# Interface edits in a nanobody against an MPN domain-containing protein

Target, an MPN domain-containing protein from a Deltaproteobacteria bacterium: MVIGIYLSTLELMRDLKISSYVLDMMLRHAEREYPNEACGIVIGPKTKRVALGVFPVKNIQDELHARDPQRYPRQAKTAYQMDPKEVKVVEKEAESKAFEPKLFYHSHPDHAVYFSDEDKAMACPWGEPSYPEVGHVVISVEQGKARAASEFYWNSMTKTFEERKLR

Starting nanobody: QVQLQESGGGLVQAGGSLRLSCTYSGQISGILAMGWFRQAPGKERETVATIFFRPGMPQYADAVKGRFTISRDNAKDTVYLEMNSLKPEDTAVYYCASLRRLDDDTFKKNWGQGTQVTVSS

Modelled complex:
Amino acid sequence: MVIGIYLSTLELMRDLKISSYVLDMMLRHAEREYPNEACGIVIGPKTKRVALGVFPVKNIQDELHARDPQRYPRQAKTAYQMDPKEVKVVEKEAESKAFEPKLFYHSHPDHAVYFSDEDKAMACPWGEPSYPEVGHVVISVEQGKARAASEFYWNSMTKTFEERKLR
Amino acid sequence: QVQLQESGGGLVQAGGSLRLSCTYSGQISGILAMGWFRQAPGKERETVATIFFRPGMPQYADAVKGRFTISRDNAKDTVYLEMNSLKPEDTAVYYCASLRRLDDDTFKKNWGQGTQVTVSS
């Protein structure tokens, strides 16, 4: 009883709704990009805590690597950078609907789900989260199939990222 | 190490526009995010806008949403701040900043020297 009450209380503190349809769209995108890292943005209404519109975004890491391998030594199999032109399109779509970002997602081909110190630093580049309400979804794709996914979200009370399993 | 060179500051009338530039060089593969900050006399330095090298949309302070736009030109290794509909309260020294990875668990912020923006009423 006590343990169950405690776990239920913690679970209720994260209330962003992510439907199985939205999750599946992210998973299928991650599988299509295998063996490369996939990335994208999910948007939803400013007035509700629900993730609705999934926008896959081009990973330009290989283009950067090809242009200047000394400056951009990592390739799309192990890194990602979102195409700024496509991010701008998502911004305009969100503005037109009075929507906002709800999730940023990316995949780990042939590696486990984890939220690295680099991921945390990028979410909080100046010591505080830039998007405190946005969840970060990491998807593990093993041999072309999505095997696991978790959302990492900011807890302002503990000032840490917490994990919620999605698959 | 990342080197940051800022330009584009100056004096402008209220309602006017200005574009700041920040060119980055050096160990740029380790950059995770870049941003613009500002500091008015007697006030603490505050975040104005952030652009991420990996996830997500640019982020803006509430006071500048709809008026300022941060962008990145990968070919020129430059981050811009387009400032429109400027107000006297936008007067400040504007700083470019970068966050980069030094090693597995260590990250470092680098700062530019700052460029003065003065908005006259």

The site includes a target helix bearing Asp117, Glu118, Ala121 and Met122, a loop from Cys124 to Tyr131, and a largely hydrophobic patch around Val87 and Phe104. The binder's CDR2 reaches that patch, CDR3 lies against the helix and loop, and CDR1 approaches target Arg71. Numbering is sequential along each chain and follows no antibody scheme.

All structures and binding effects here come from computation, not measurement. Each mutant is made from, and compared with, the best design so far, called the reference.

## Mutant 1

Following S29G, G56S and P58S, the binder is predicted to bind far less tightly. In the reference, binder Ser29 and Gly56 only graze the target, whereas Pro58 rests against target Glu91 and makes a backbone hydrogen bond to Tyr131. Losing the rigid proline may loosen CDR2, but the mutant cannot be placed reliably.

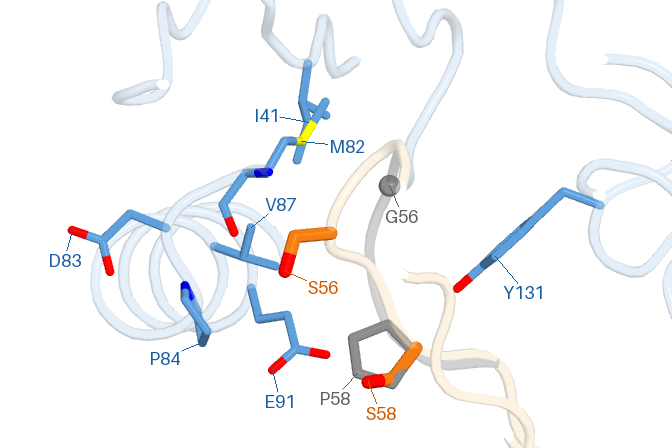
G56S and P58S, overlaid on the reference pose near target Val87, Glu91 and Tyr131, with old side chains gray, new ones orange and target residues blue. These views use one predicted model apiece and draw its polar contacts as dashes; the text goes by what most predictions agree on, which may be fewer bonds.

## Mutant 2

The computed call for P58R with F107H is unfavorable. Binder Arg58 keeps the backbone bond to target Tyr131 but loses the packing against Glu91. Binder Phe107 covers target Asp117, Glu118 and Ala121, while the smaller, more polar histidine reaches only Ala121. Either loss could be responsible.

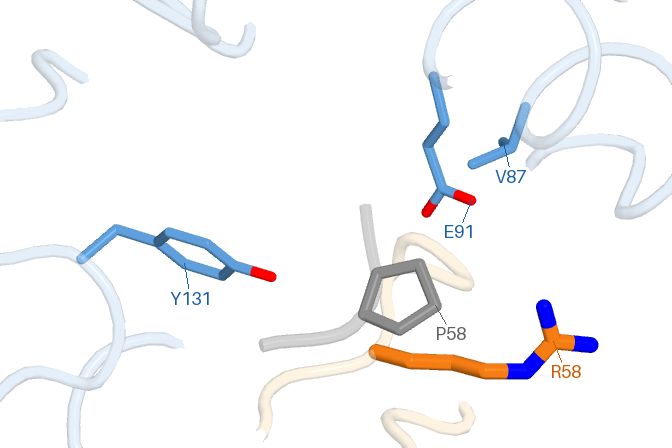
P58R beside target Val87, Glu91 and Tyr131.

## Mutant 3

With G56S, R101L and D105T, predicted binding comes out far weaker than for the reference. No dependable pose emerges. Leucine cannot keep the salt bridge from binder Arg101 to target Glu118, which may outweigh any relief from removing binder Asp105 near target Asp117.

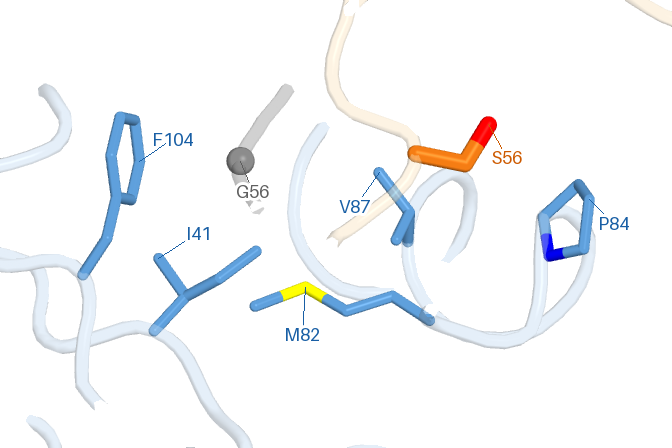
G56S, overlaid on the reference pose near target Met82, Pro84 and Val87.

## Mutant 4

For F52I with P58T, modelled binding worsens sharply. In the reference, binder Phe52 lies against target Met122, Pro125, Ser130 and Tyr131. The mutant replaces both this broad ring and a loop-stiffening proline, and its placement is too uncertain to show which contacts suffer.

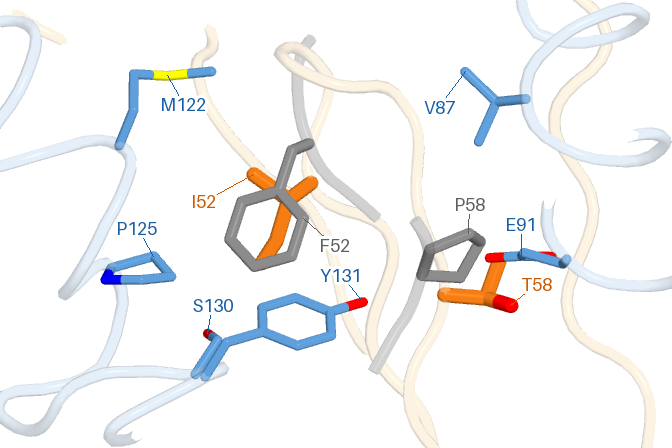
F52I and P58T with target Glu91, Met122, Pro125 and Tyr131.

## Mutant 5

Predicted affinity for S29L, F52L and R101N is severely compromised. The binder gives up its aromatic ring beside target Pro125 and the positive charge that pairs with target Glu118. Both are plausible costs, though no reliable structure is available to check them.

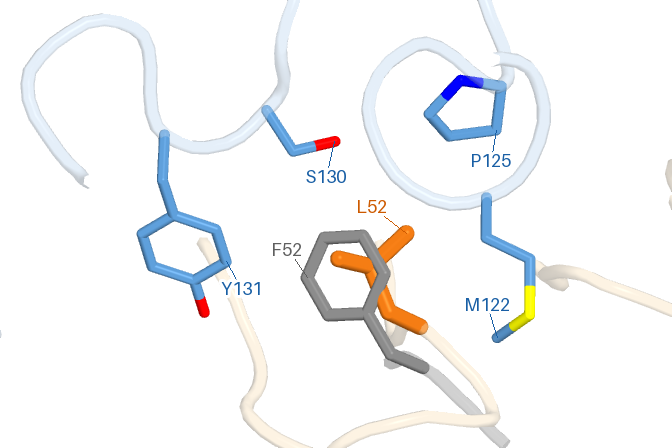
F52L among target Met122, Pro125, Ser130 and Tyr131.

## Mutant 6

Following T50F and S98V, the binder is expected to hold the target far less tightly. Binder Thr50 both touches and hydrogen-bonds to target Trp126, which binder Ser98 only brushes. Phenylalanine lacks the hydroxyl and may crowd the tryptophan, although the mutant's pose is unresolved.

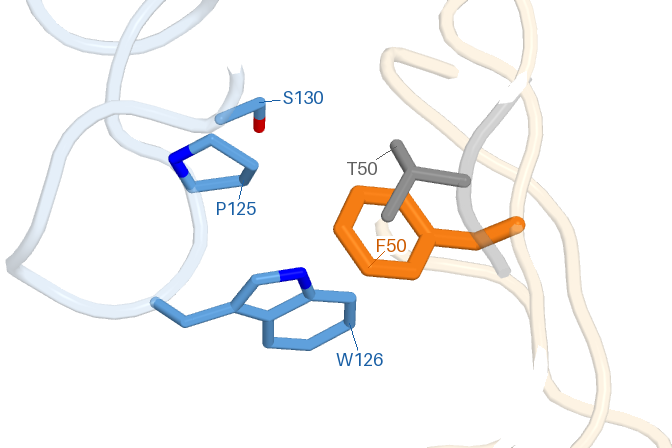
T50F beside target Pro125, Trp126 and Ser130.

## Mutant 7

S29G, D105T and K109R are evaluated together, and the prediction is strongly favorable. Like the lysine before it, binder Arg109 lies against target Trp126, but it adds hydrogen bonds to the backbone of Cys124 and Pro125, a role suited to arginine's multiple donors.

Binder Thr105 removes a negative charge near target Asp117, and binder Gly29 forms a backbone-to-backbone hydrogen bond with target Arg71. Any of the three may contribute, and all carry forward into the new reference.

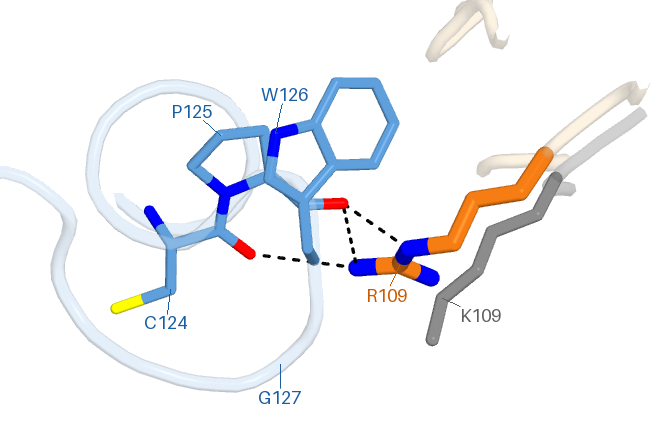
K109R beside target Cys124, Pro125 and Trp126.

## Mutant 8

With G29F and R54Y, computed binding comes out far weaker. In the reference, binder Gly29 bonds to the backbone of target Arg71, and binder Arg54 forms a salt bridge with target Glu118. The aromatic replacements may fit poorly, but there is no trustworthy pose to show this.

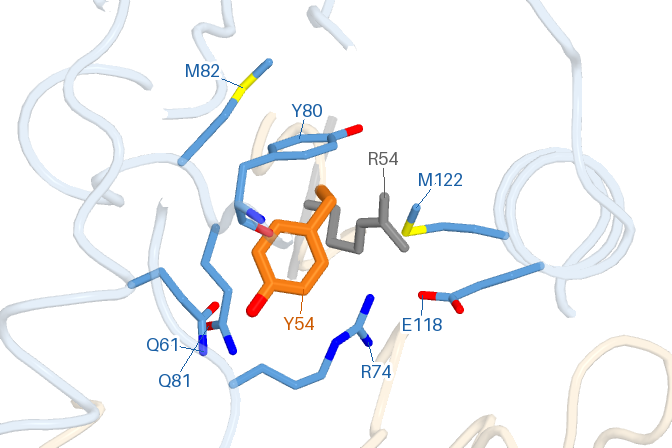
R54Y, overlaid on the reference pose near target Arg74, Tyr80 and Glu118.

## Mutant 9

For R54G with P55I, predicted binding improves. Removing binder Arg54 sacrifices its salt bridge and packing, but also takes a positive charge away from target Arg74, and the glycine forms a backbone-to-backbone hydrogen bond with target Met82. Binder Ile55 keeps proline's contacts with target Tyr80 and Met122, though not Phe104. A more flexible turn may let the backbones pair. Both edits join the reference.

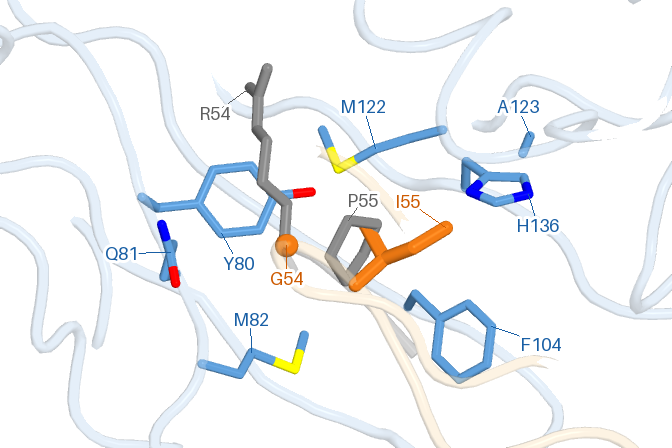
R54G and P55I with target Tyr80, Met82, Phe104 and Met122.

## Mutant 10

Modelled affinity for F52I with G56S is improved. Binder Ile52 keeps contact with target Tyr131 and trades Pro125 and Ser130 for Met122. Binder Ser56 settles against target Pro84 and Val87, where glycine offers almost no contact.

Both edits are kept. Each also appears in earlier, much poorer mutants, so those losses may reflect the accompanying edits or the different CDR2 background.

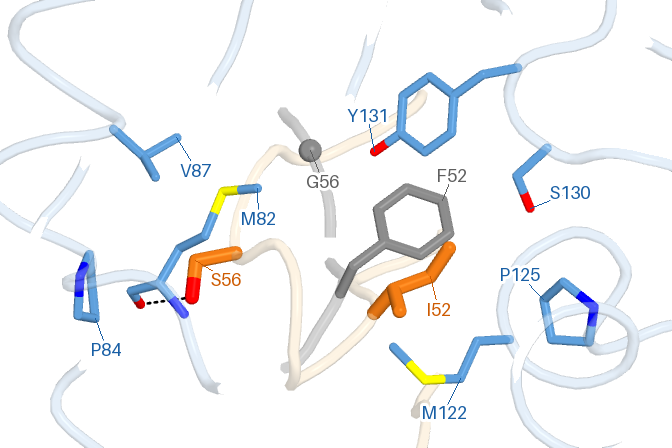
F52I and G56S with target Pro84, Val87, Met122 and Tyr131.

## Mutant 11

Following L32F and L99Y, the binder is predicted to bind less tightly. Binder Phe32 keeps target Met122 but loses Glu118, while binder Tyr99 keeps target Pro125 and Trp126 but loses Ala121. The hydrogen bond from binder Thr50 also disappears. Leucines seem to fit against the target helix better than this pair of rings.

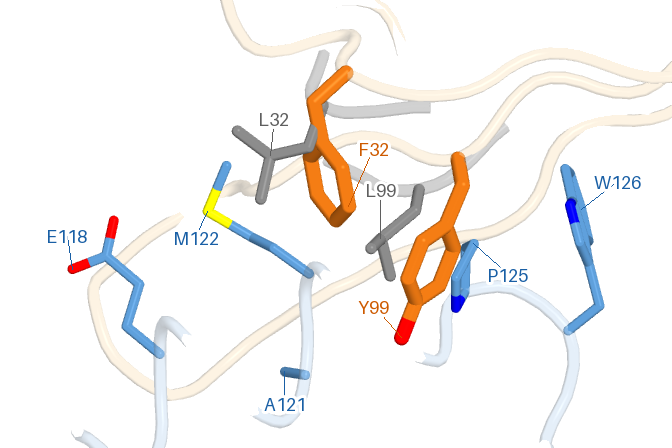
L32F and L99Y near target Glu118, Ala121, Met122 and Trp126.

## Mutant 12

The computed verdict on G29Y with L32S is unfavorable. Binder Tyr29 gains packing against target Arg71, but binder Ser32 makes no lasting contact where leucine meets target Glu118 and Met122. The lost hydrophobic cover probably outweighs the gain.

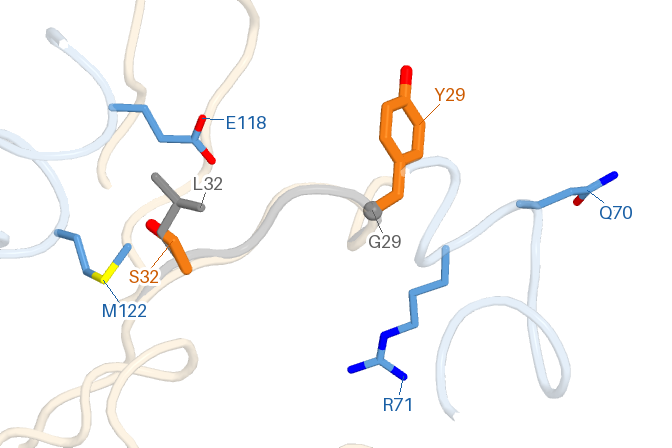
G29Y and L32S with target Arg71, Glu118 and Met122.

## Mutant 13

With L32P, G35P and S56P, predicted binding comes out far weaker than for the reference. Binder Pro35 presses on target Trp126, and binder Pro56 adds contact with target Met82. However, binder Pro32 loses touch with the target helix, and binder Thr50 loses its hydrogen bond. The prolines may constrain the backbone in ways that extra packing cannot offset.

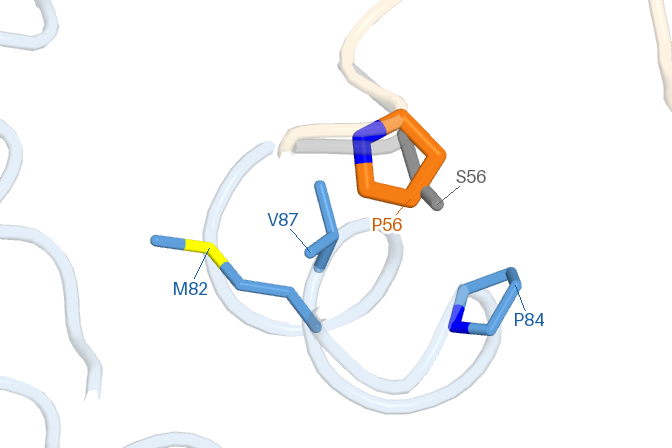
S56P beside target Met82, Pro84 and Val87.

## Mutant 14

For S56M with M57S, modelled binding worsens greatly. Binder Met57 spans target Val87, Glu91, Pro101, Phe104 and Tyr131. Serine keeps the backbone bond to Tyr131 and adds a hydrogen bond to Glu91, but loses that packing. Binder Met56 only skims target Val87, so moving the methionine apparently leaves the hydrophobic patch unfilled.

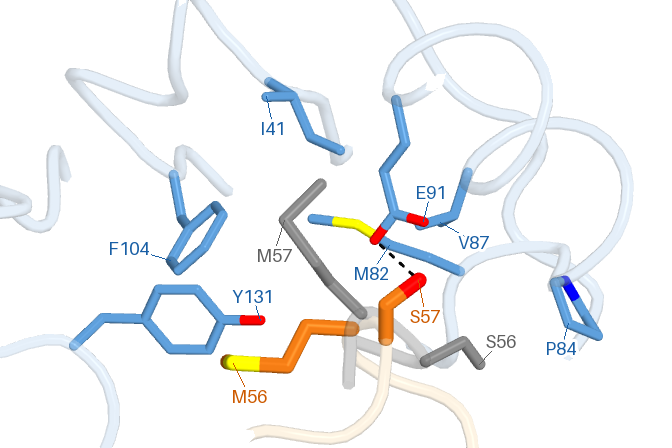
S56M and M57S with target Val87, Glu91, Phe104 and Tyr131.

## Mutant 15

Predicted affinity for G35N with Q59K is compromised. Binder Asn35 gains packing and a hydrogen bond with target Trp126, but binder Thr50 and Leu99 lose their hold on it, suggesting competition for space. Binder Lys59 still meets target Tyr131, yet lacks glutamine's packing against Ser130 and the bond to its backbone.

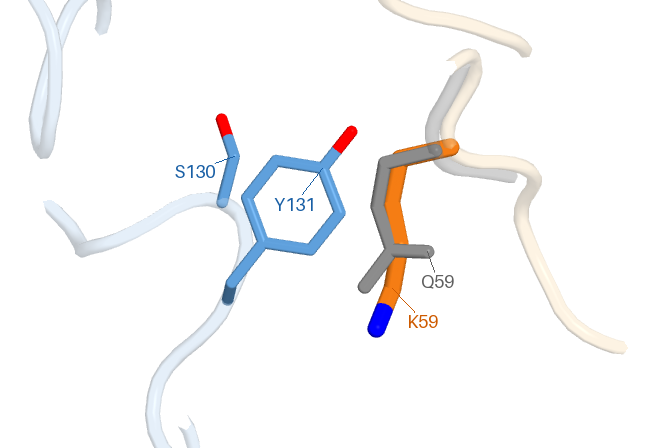
Q59K beside target Ser130 and Tyr131.

## Mutant 16

Following L32F and I55V, the binder is expected to bind far less tightly. Binder Val55 touches target Phe104 as isoleucine does, while binder Phe32 again loses target Glu118. Hydrogen bonds from binder Thr50 and Gln59 also vanish. L32F, shared with mutant 11, is a likely contributor, but the contacts do not clearly explain the larger drop here.

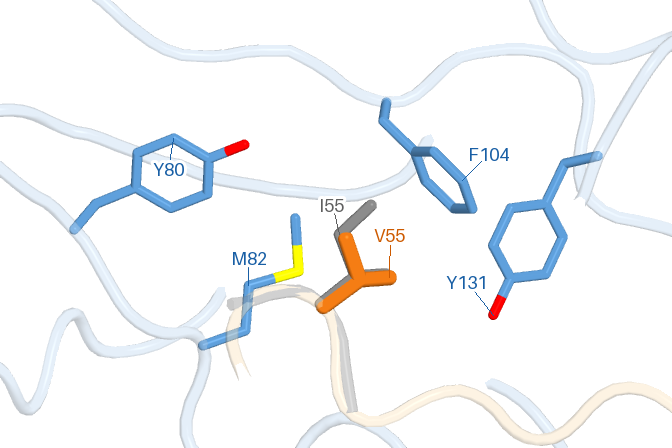
I55V near target Tyr80, Met82 and Phe104.

## The resulting design

Mutant 10 is the best overall and is predicted to bind far better than the start, with a confidently modelled interface. It carries S29G, F52I, R54G, P55I, G56S, D105T and K109R.

Final sequence: QVQLQESGGGLVQAGGSLRLSCTYSGQIGGILAMGWFRQAPGKERETVATIIFGISMPQYADAVKGRFTISRDNAKDTVYLEMNSLKPEDTAVYYCASLRRLDDTTFKRNWGQGTQVTVSS

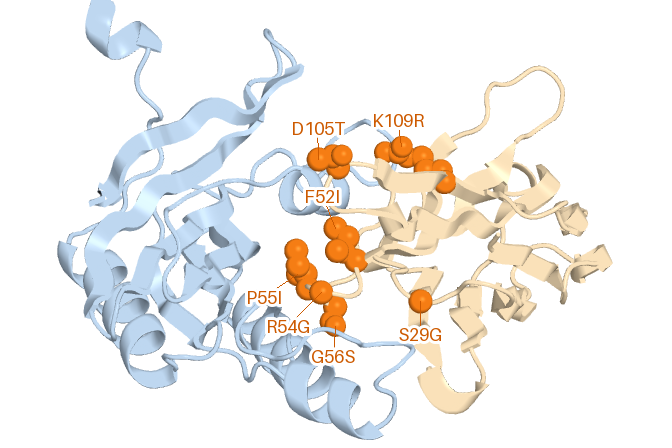
The final complex, with the target pale blue, the binder pale orange and side chains that differ from the start shown as orange spheres.

## What the target wants from a binder

Because every mutant combines edits, preferences at single positions are inferences. The predictions favor surrounding target Trp126 with binder Phe37, Ala97 and Leu99, a small hydrogen-bonding Thr50, and an Arg109 that reaches the neighboring target backbone. Along the target helix, they favor binder Leu32 and Phe107 for packing, Arg101 opposite target Glu118, and an uncharged residue 105 near target Asp117.

In CDR2, they favor isoleucines at 52 and 55, glycine at 54 for backbone pairing, a small serine at 56, and a long hydrophobic Met57 across the patch around target Phe104. Binder Pro58 and the hydrogen-bonding Gln59 are best retained.

They disfavor combinations that put aromatic rings at binder positions 29, 32, 50 or 99, enlarge Gly35, or remove Leu32, Met57, Pro58 or Arg101. A new contact brings no predicted benefit in the mutants that also break binder Thr50's bond to target Trp126 or vacate the hydrophobic patch.